Biochemist: A loop proline sits among exposed leucines at this site on the DUF1894 domain-containing protein from a Candidatus Woesearchaeota archaeon. The binder is an antibody Fv.

The target sequence is: MIVRRCSTKGAFEAIPEKNINLNLYKIKLKYETIADLPILVLIKYNNYEITCYKNGKLIIRKCEIKEEAEKIANKIYEDAK

The starting design is: VH: EVKLLESGPGLVQPSQTLSLTCTVSGFSLSRQLFSWVRQPPGKGLEWIAAIASQDIKLYNSALKSRLSINRDTSKSQVFLKMNSLQTEDTAIYFCTRQDLKEKTEYWGPGTMVTVSS VL: DIQMTQSPPSLSASLGDKVTITCQASQDVGVYLAWYQQKPGKAPRQLIRYTSELLLGTPSRFSGSGSGRDFSFSISNVASEDIASYYCLQSVNSYTFGAGTKLEIK

Predicted complex (target, then binder):
């Protein structure tokens, strides 16, 4: 997993090292879902807003700390299993 | 109570650009997924475009080169533009809003668009 | 793109019948299939999402089943208010409606 800052202030991008098929349905069951679209879901976790793509890419908003974004990404990937 | 109302030009000529507005009333939570769906007279439904929070946009692949979806959250409006209109674009155009928390989906009454010389 | 083949294009039923409508996807859509009802002159209404989950206000005589590529929608005990066109929708990759099925009461 590679985590890097987005051009948007207060946002990080998490990219899996291998192509994955993220189980968006399991994510929707575990998190408050803001939007449910083909190939992605938008969820809320604490104060964070997270776009979860089917290919495993995550956009984590309202997060200023890289290490916290890494913890969130790992939690999402584990919860999708 | 959430209500959606489409408005548009009614009659347009081929090659012109269609501009549609969906006005949302009755405040909804921050969960905002809006779609445009059209239905040619006597025919089935065709999904066109969607816009979600964070300006996430999706388009029907066959129409993508002619479409633009946008929103103005301060006016509670969603917009659709479609360039290079043809007579085959004649349809009723609906806007719709997904509500995942209430497990419901809201639809406007639709607006008729006729593309004719 | 995923094509949805919906059958039959129309059907005629008597009050109290059970009717079944099918949709076949050109690709695996998992459980991401919805069913819509559209009464004449009205906007569509979603009845079922995720293959078999009834939305709020959907009568229990409506049901959905299937997975992957093959899906069924059934109305038990058909009533006069069920006169409508019915559409399936896949939402795994973009959105694609089936061509629809017109239900008439004979």
């Amino acid at each position: 997993m590679i985590v890097r800052r987005c051009s948007t202030k207060g946002a990080f991008e998490a990219i899996p090292e291998k192509n994955i098929n993220l189980n968006l349905y399991k994510i929707k069951l575990k998190y408050e879902t803001i939007a449910d679209l083909p190939i992605l879901v938008l969820i809320k976790y604490n104060n964070y807003e997270i776009t979860c793509y089917k290919n495993g890419k995550l956009i984590i908003r309202k997060c200023e700390i890289k290490e916290e974004a890494e913890k969130i990404a790992n939690k999402i990937y584990e919860d999708a299993k | 109570e959430v209500k959606l109302l489409e408005s548009g030009p009614g009659l347009v000529q081929p090659s012109q650009t269609l501009s549609l507005t969906c006005t949302v009333s009755g405040f909804s939570l921050s969960r905002q997924l809006f779609s445009w769906v059209r239905q040619p007279p006597g025919k089935g439904l065709e999904w066109i475009a969607a816009i979600a929070s964070q300006d996430i946009k999706l388009y029907n692949s066959a129409l993508k080169s002619r479409l633009s979806i946008n929103r103005d959250t301060s006016k509670s409006q969603v917009f659709l533009k479609m360039n290079s209109l043809q007579t085959e674009d004649t349809a009723i155009y609906f806007c719709t809003r997904q509500d995942l928390k209430e497990k419901t989906e809201y639809w406007g009454p639709g607006t008729m668009v006729t593309v004719s010389s | 793109d995923i094509q949805m083949t919906q059958s039959p294009p129309s059907l005629s039923a008597s009050l109290g019948d059970k009717v079944t409508i099918t949709c076949q996807a050109s690709q695996d859509v998992g459980v991401y299939l919805a069913w819509y009802q559209q009464k004449p002159g009205k906007a569509p209404r979603q009845l079922i999402r995720y293959t078999s989950e009834l939305l709020l206000g959907t009568p229990s005589r409506f049901s959905g089943s299937g997975s992957g590529r093959d899906f069924s929608f059934s109305i038990s005990n058909v009533a006069s208010e069920d006169i409508a066109s019915y559409y399936c929708l896949q939402s795994v990759n973009s959105y694609t409606f089936g061509a629809g099925t017109k239900l008439e009461i004979k």

How do they meet?

Structural biologist: All structures and outcomes here are computed, and none has been checked by experiment. I number each chain sequentially, marking the binder's heavy and light chains H: and L: and leaving target residues unprefixed. That proline, Pro38, lies against H:Leu58 and L:Tyr95. The heavy chain covers Leu37, Leu40 and Leu42, while the light chain reaches helical Tyr25 and Lys28. Each step is compared with the parent, the best design so far.

Biochemist: What does L:tyrosine 95 to tryptophan do, in CDR-L3 against Pro38?

Structural biologist: It roughly matches the parent in silico and is not kept. Tryptophan also rests on Pro38, and L:Tyr32 gains packing against Tyr25. Either aromatic ring seems adequate to cover the proline.

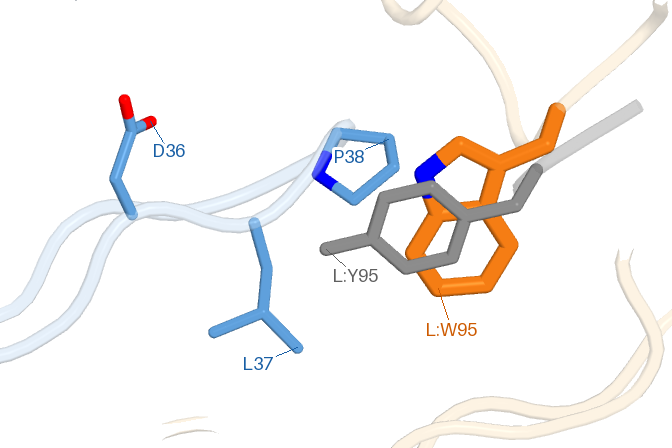
L:tyrosine 95 to tryptophan, with the old side chain gray, the new one orange, and target Asp36, Leu37 and Pro38 blue. Only one of the repeated predictions is pictured each time, with dashes for its possible hydrogen bonds; some don't hold up in repeat predictions, and the text doesn't count them.

Biochemist: And H:serine 30 to tyrosine with L:tyrosine 50 to phenylalanine?

Structural biologist: The CDR-H1 serine grazes Ile34. The CDR-L2 tyrosine lies against Tyr25 and Lys28 and hydrogen-bonds to Lys28 and Asp36. This pair underperforms in silico, with no reliable placement on the target. Losing the tyrosine hydroxyl or adding bulk near Ile34 could be responsible.

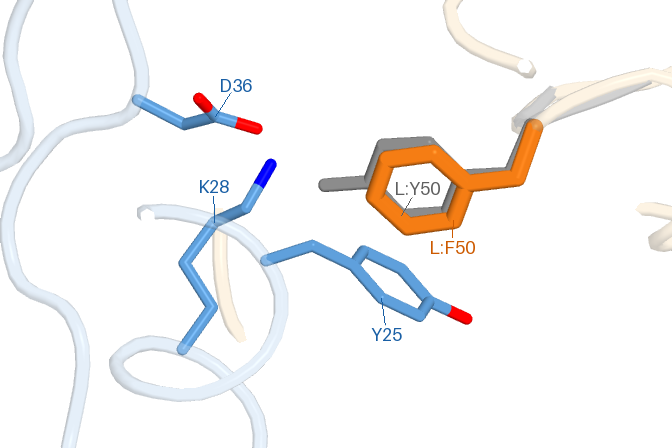
L:tyrosine 50 to phenylalanine, overlaid on the parent's pose beside Tyr25, Lys28 and Asp36.

Biochemist: What about H:serine 53 to tyrosine with L:tyrosine 50 to tryptophan?

Structural biologist: This serine, in CDR-H2, brushes Ile34 and Leu42, while the tyrosine spans the helix and Asp36. The variant underperforms in silico. Its pose is uncertain, so crowding by the larger rings is only a guess.

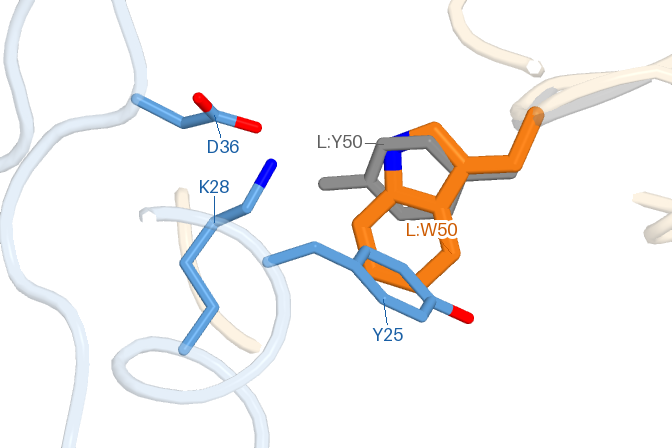
L:tyrosine 50 to tryptophan, superimposed on the parent's pose near Tyr25, Lys28 and Asp36.

Biochemist: How about H:leucine 58 to phenylalanine with L:tyrosine 50 to glutamate?

Structural biologist: The CDR-H2 leucine covers Leu37 and Pro38, and the tyrosine has the same partners as before. In silico, the combination underperforms, and no dependable pose emerges. Glutamate might repel Asp36, or phenylalanine might fit poorly.

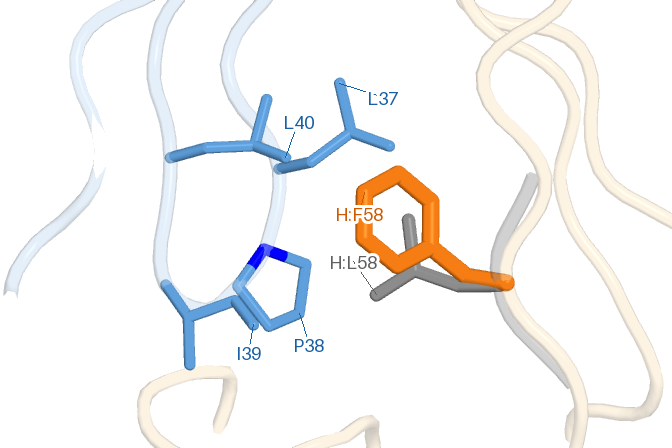
H:leucine 58 to phenylalanine, laid over the parent's pose with Leu37, Pro38, Ile39 and Leu40.

Biochemist: What happens with L:tyrosine 32 to arginine and L:tyrosine 50 to threonine?

Structural biologist: Both tyrosines face the helix, where L:Tyr32 of CDR-L1 hydrogen-bonds to the Tyr25 backbone. The result is about level in silico, so the parent stays. L:Arg32 forms a salt bridge with Asp36 but sits near positive Lys28. L:Thr50 makes no consistent contact, and H:Leu100 loses Thr33 and Asp36. The bridge may offset those losses, making L:Tyr50 replaceable in this setting.

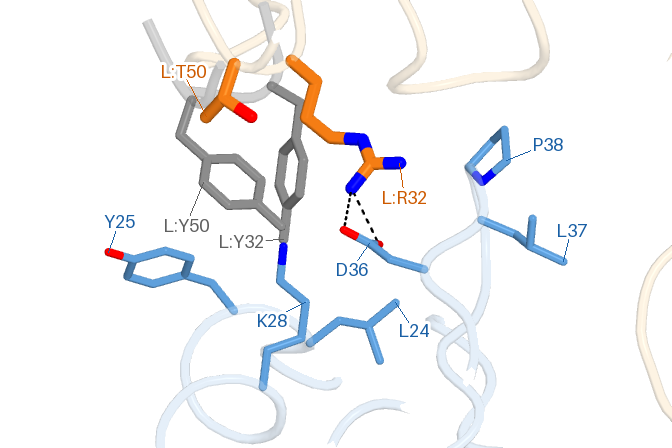
L:tyrosine 32 to arginine and L:tyrosine 50 to threonine, near Tyr25, Lys28 and Asp36.

Biochemist: Suppose H:serine 53 to tyrosine accompanies L:tyrosine 95 to tryptophan?

Structural biologist: The serine skims Ile34 and Leu42, and the tyrosine covers Pro38. Together the substitutions underperform in silico, leaving no trustworthy pose. Since the tryptophan alone is tolerated, H:Tyr53 is the likelier cause, perhaps for lack of room.

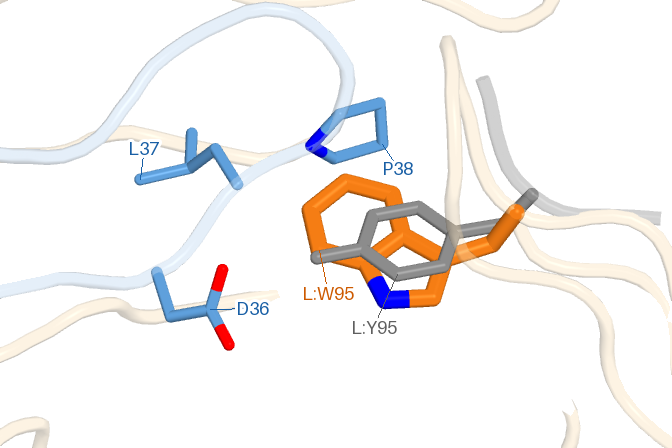
L:tyrosine 95 to tryptophan, overlaid on the parent's pose by Asp36, Leu37 and Pro38.

Biochemist: And H:leucine 58 to valine with L:serine 94 to alanine?

Structural biologist: The leucine sits on Leu37 and Pro38, and the CDR-L3 serine just reaches Pro38. This step underperforms in silico, and its contacts cannot be read with confidence. Valine may be too short for the patch, though the alanine could also matter.

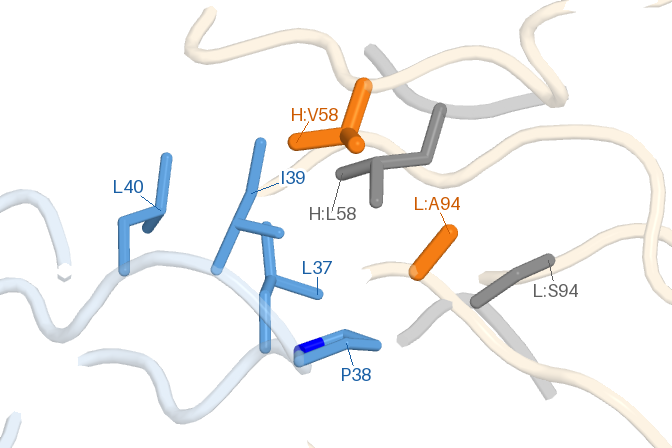
H:leucine 58 to valine and L:serine 94 to alanine, with Leu37, Pro38, Ile39 and Leu40.

Biochemist: What of L:serine 91 to isoleucine alone?

Structural biologist: That CDR-L3 serine lightly touches Pro38. Isoleucine underperforms it in silico. The complex has no convincing pose, and a bulky branched side chain may simply not fit here.

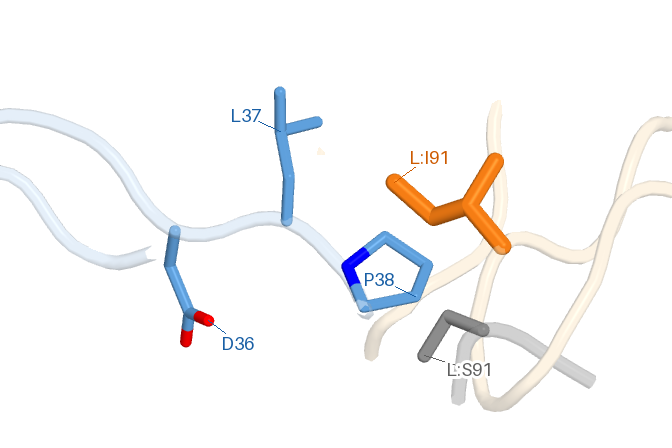
L:serine 91 to isoleucine, beside Asp36, Leu37 and Pro38.

Biochemist: And next door, L:valine 92 to glutamate?

Structural biologist: Valine makes only glancing contact with Pro38, Ile39 and Lys54. Glutamate outperforms it in silico and enters the parent. L:Glu92 lies along Lys54 and forms a salt bridge, so charge pairing with this loop probably helps. Elsewhere, H:Gln98 gains a hydrogen bond to the Asp36 backbone, H:Arg31 switches its salt bridge from Glu32 to Glu49, and L:Tyr50 loses its hydrogen bond to Lys28.

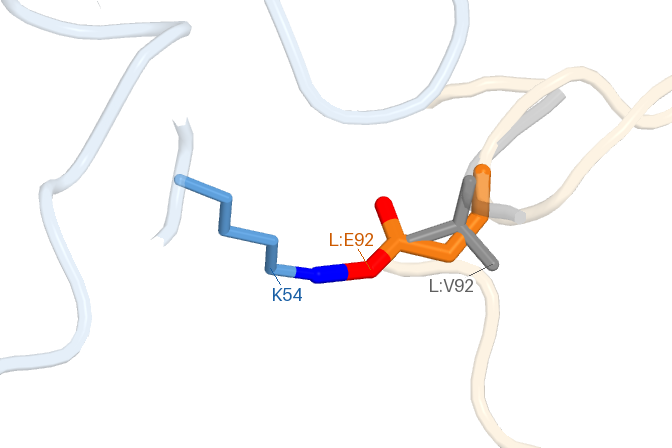
L:valine 92 to glutamate, shown with Lys54.

Biochemist: How does L:tyrosine 32 to glutamate fare, given the tyrosine's hydrogen bond to the Tyr25 backbone?

Structural biologist: It outperforms the parent in silico and is carried forward. L:Glu32 makes a salt bridge with Lys28, though negative Asp36 is close. Arginine here has the reverse arrangement, so pairing with Lys28 may be the more useful choice, but the arginine variant differs at other positions too.

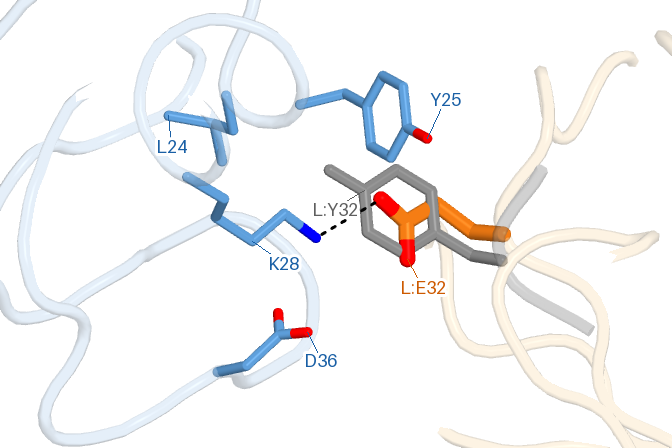
L:tyrosine 32 to glutamate, among Leu24, Tyr25, Lys28 and Asp36.

Biochemist: What about H:arginine 31 to lysine with H:glutamine 98 to arginine?

Structural biologist: The CDR-H1 arginine pairs with Glu49 while lying near positive Lys62, and the CDR-H3 glutamine holds the Asp36 backbone. In silico, this variant underperforms. H:Lys31 settles on Ile34, and H:Arg98 scarcely reaches Asp36. Either lost polar contact could matter, and new contacts from H:Ile56 to Leu37 and from the L:Glu92 backbone to Lys54 apparently fail to compensate.

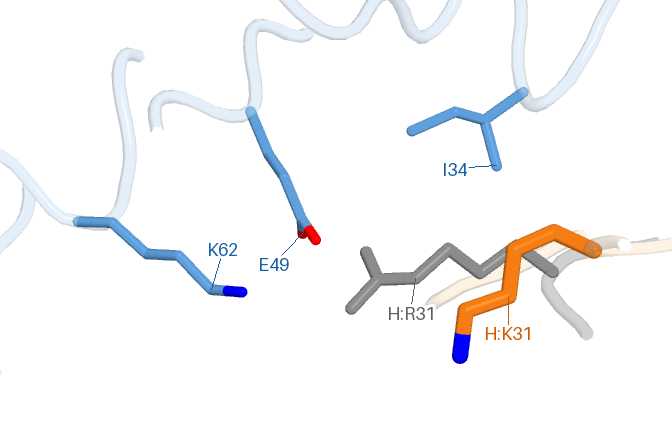
H:arginine 31 to lysine, with Ile34, Glu49 and Lys62.

Biochemist: And H:arginine 31 to leucine with H:isoleucine 56 to valine?

Structural biologist: The arginine bridges to Glu49, and the CDR-H2 isoleucine rests on Leu40. The pair underperforms in silico. H:Leu31 lies against Ile34, while H:Val56 still meets Leu40. The cost could come from the missing salt bridge or from thinner coverage of Leu40.

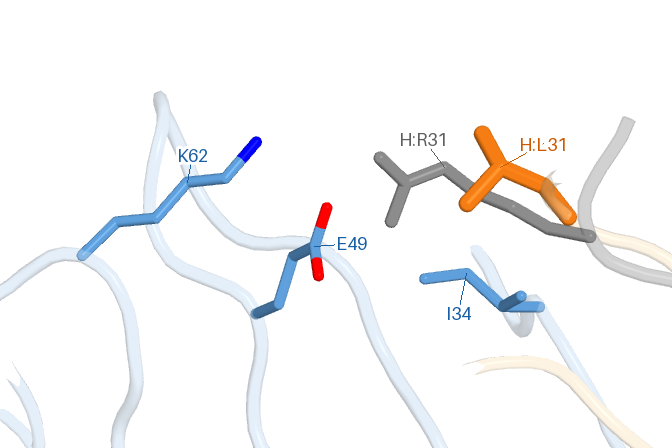
H:arginine 31 to leucine, near Ile34, Glu49 and Lys62.

Biochemist: What does H:glutamine 98 to histidine do by itself, where glutamine bonds to the Asp36 backbone?

Structural biologist: Histidine underperforms in silico and finds no lasting contact with the target. Because this substitution stands alone, it suggests that the flexible amide reaches the backbone in a way the ring cannot.

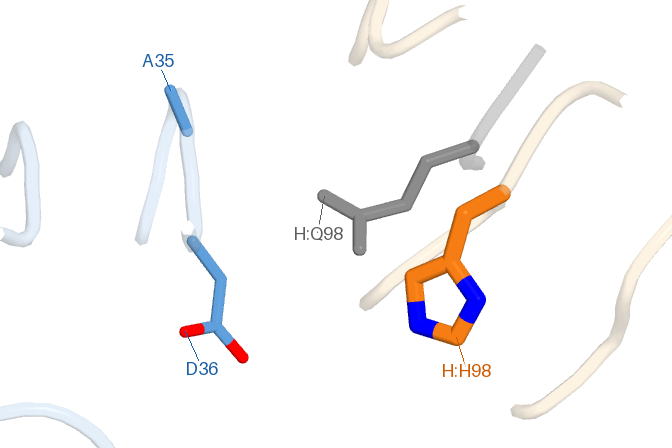
H:glutamine 98 to histidine, beside Ala35 and Asp36.

Biochemist: How about L:serine 91 to proline, at the edge of Pro38?

Structural biologist: It underperforms by a wide margin in silico. Proline still only grazes Pro38, but H:Gln98 loses its bond to Asp36, while L:Asn93 gains one to Lys54. The local contact does not explain so large a drop. Proline may distort CDR-L3 and disturb neighboring CDR-H3.

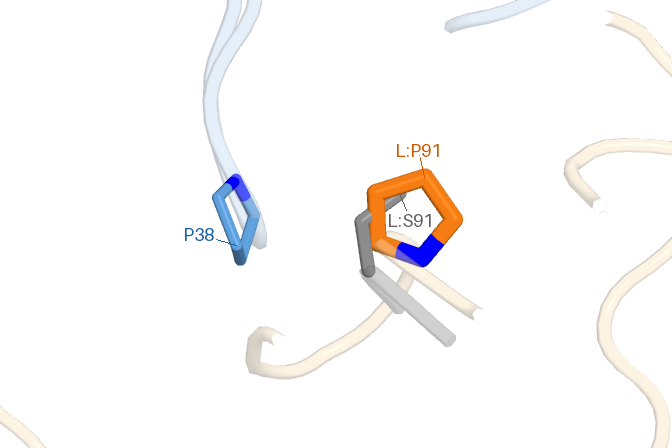
L:serine 91 to proline, shown with target Pro38.

Biochemist: And H:glutamine 54 to tyrosine with L:serine 94 to glycine?

Structural biologist: The CDR-H2 glutamine lies against Leu42 and Arg61 and hydrogen-bonds to Glu49, while the serine brushes Pro38. This combination outperforms the parent in silico, and both substitutions stay. H:Tyr54 preserves those contacts and adds packing on Glu49, whereas L:Gly94 remains peripheral. A broad ring with a polar tip plausibly suits this mixed surface, although glycine's backbone freedom may contribute.

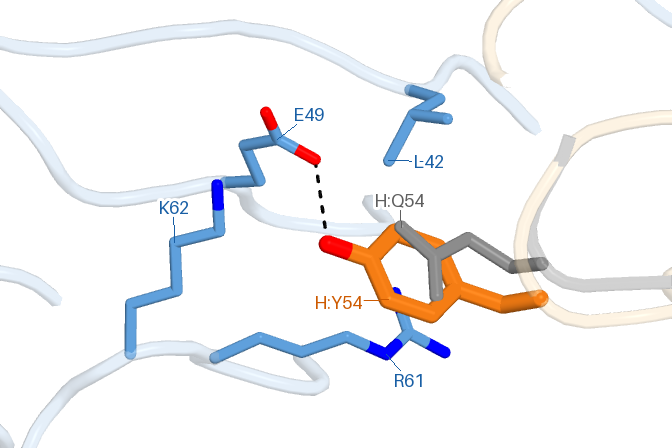
H:glutamine 54 to tyrosine, with Leu42, Glu49, Arg61 and Lys62.

Biochemist: What about H:arginine 31 to serine with H:leucine 100 to valine?

Structural biologist: The arginine pairs with Glu49 but is near both Lys44 and Lys62. The CDR-H3 leucine covers Thr33, Ala35 and Asp36. In silico, the variant outperforms the parent and replaces it. H:Ser31 merely grazes Ile34, and H:Val100 retains Thr33, so added contacts cannot explain the gain. Less repulsion from the lysines might help, but the H:Leu31 variant also removes that charge and underperforms, with a different partner substitution. Neither change can take sole credit.

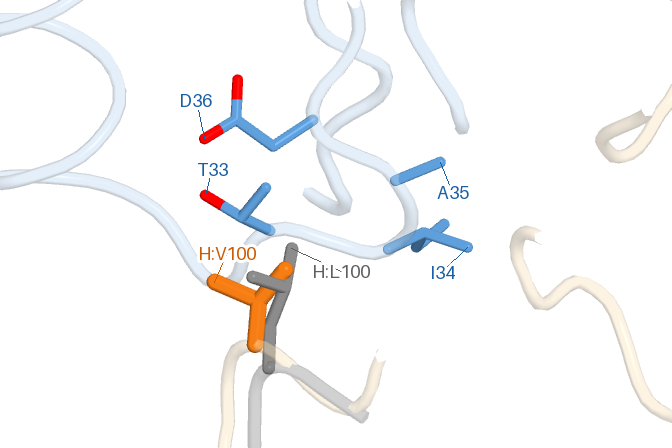
H:leucine 100 to valine, alongside Thr33, Ile34, Ala35 and Asp36.

Biochemist: Which design comes out best overall?

Structural biologist: That one, which far outperforms the start in silico and has a confidently predicted interface. It carries H:Ser31, H:Tyr54, H:Val100, L:Glu32, L:Glu92 and L:Gly94.

Its sequence is: VH: EVKLLESGPGLVQPSQTLSLTCTVSGFSLSSQLFSWVRQPPGKGLEWIAAIASYDIKLYNSALKSRLSINRDTSKSQVFLKMNSLQTEDTAIYFCTRQDVKEKTEYWGPGTMVTVSS VL: DIQMTQSPPSLSASLGDKVTITCQASQDVGVELAWYQQKPGKAPRQLIRYTSELLLGTPSRFSGSGSGRDFSFSISNVASEDIASYYCLQSENGYTFGAGTKLEIK

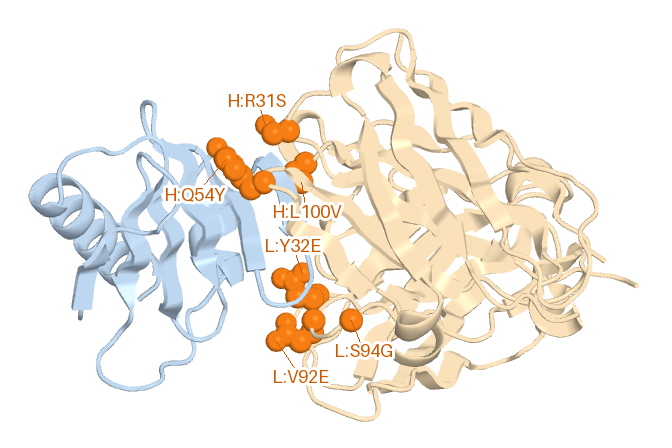
The whole final complex, with the target pale blue, the binder pale orange and side chains that differ from the start as orange spheres.

Biochemist: So what does this target want from a binder?

Structural biologist: The predictions favor a hydrophobic center with acidic partners for the lysines beside it. H:Leu33 covers Leu37, H:Ile56 covers Leu40, and H:Leu58 and an aromatic at L:95 meet Pro38. Glutamates at L:92 and L:32, facing Lys54 and Lys28, have the clearest support, since each helps as a single substitution. H:Gln98 and L:Tyr50 supply hydrogen bonds to Asp36. Tyrosine at H:54, glycine at L:94, serine at H:31 and valine at H:100 are favored only as members of pairs.

The predictions argue against isoleucine and especially proline at L:91, against histidine at H:98, and probably against tyrosine at H:53. Replacing H:Leu58 or L:Tyr50 brings no predicted gain in any combination tried.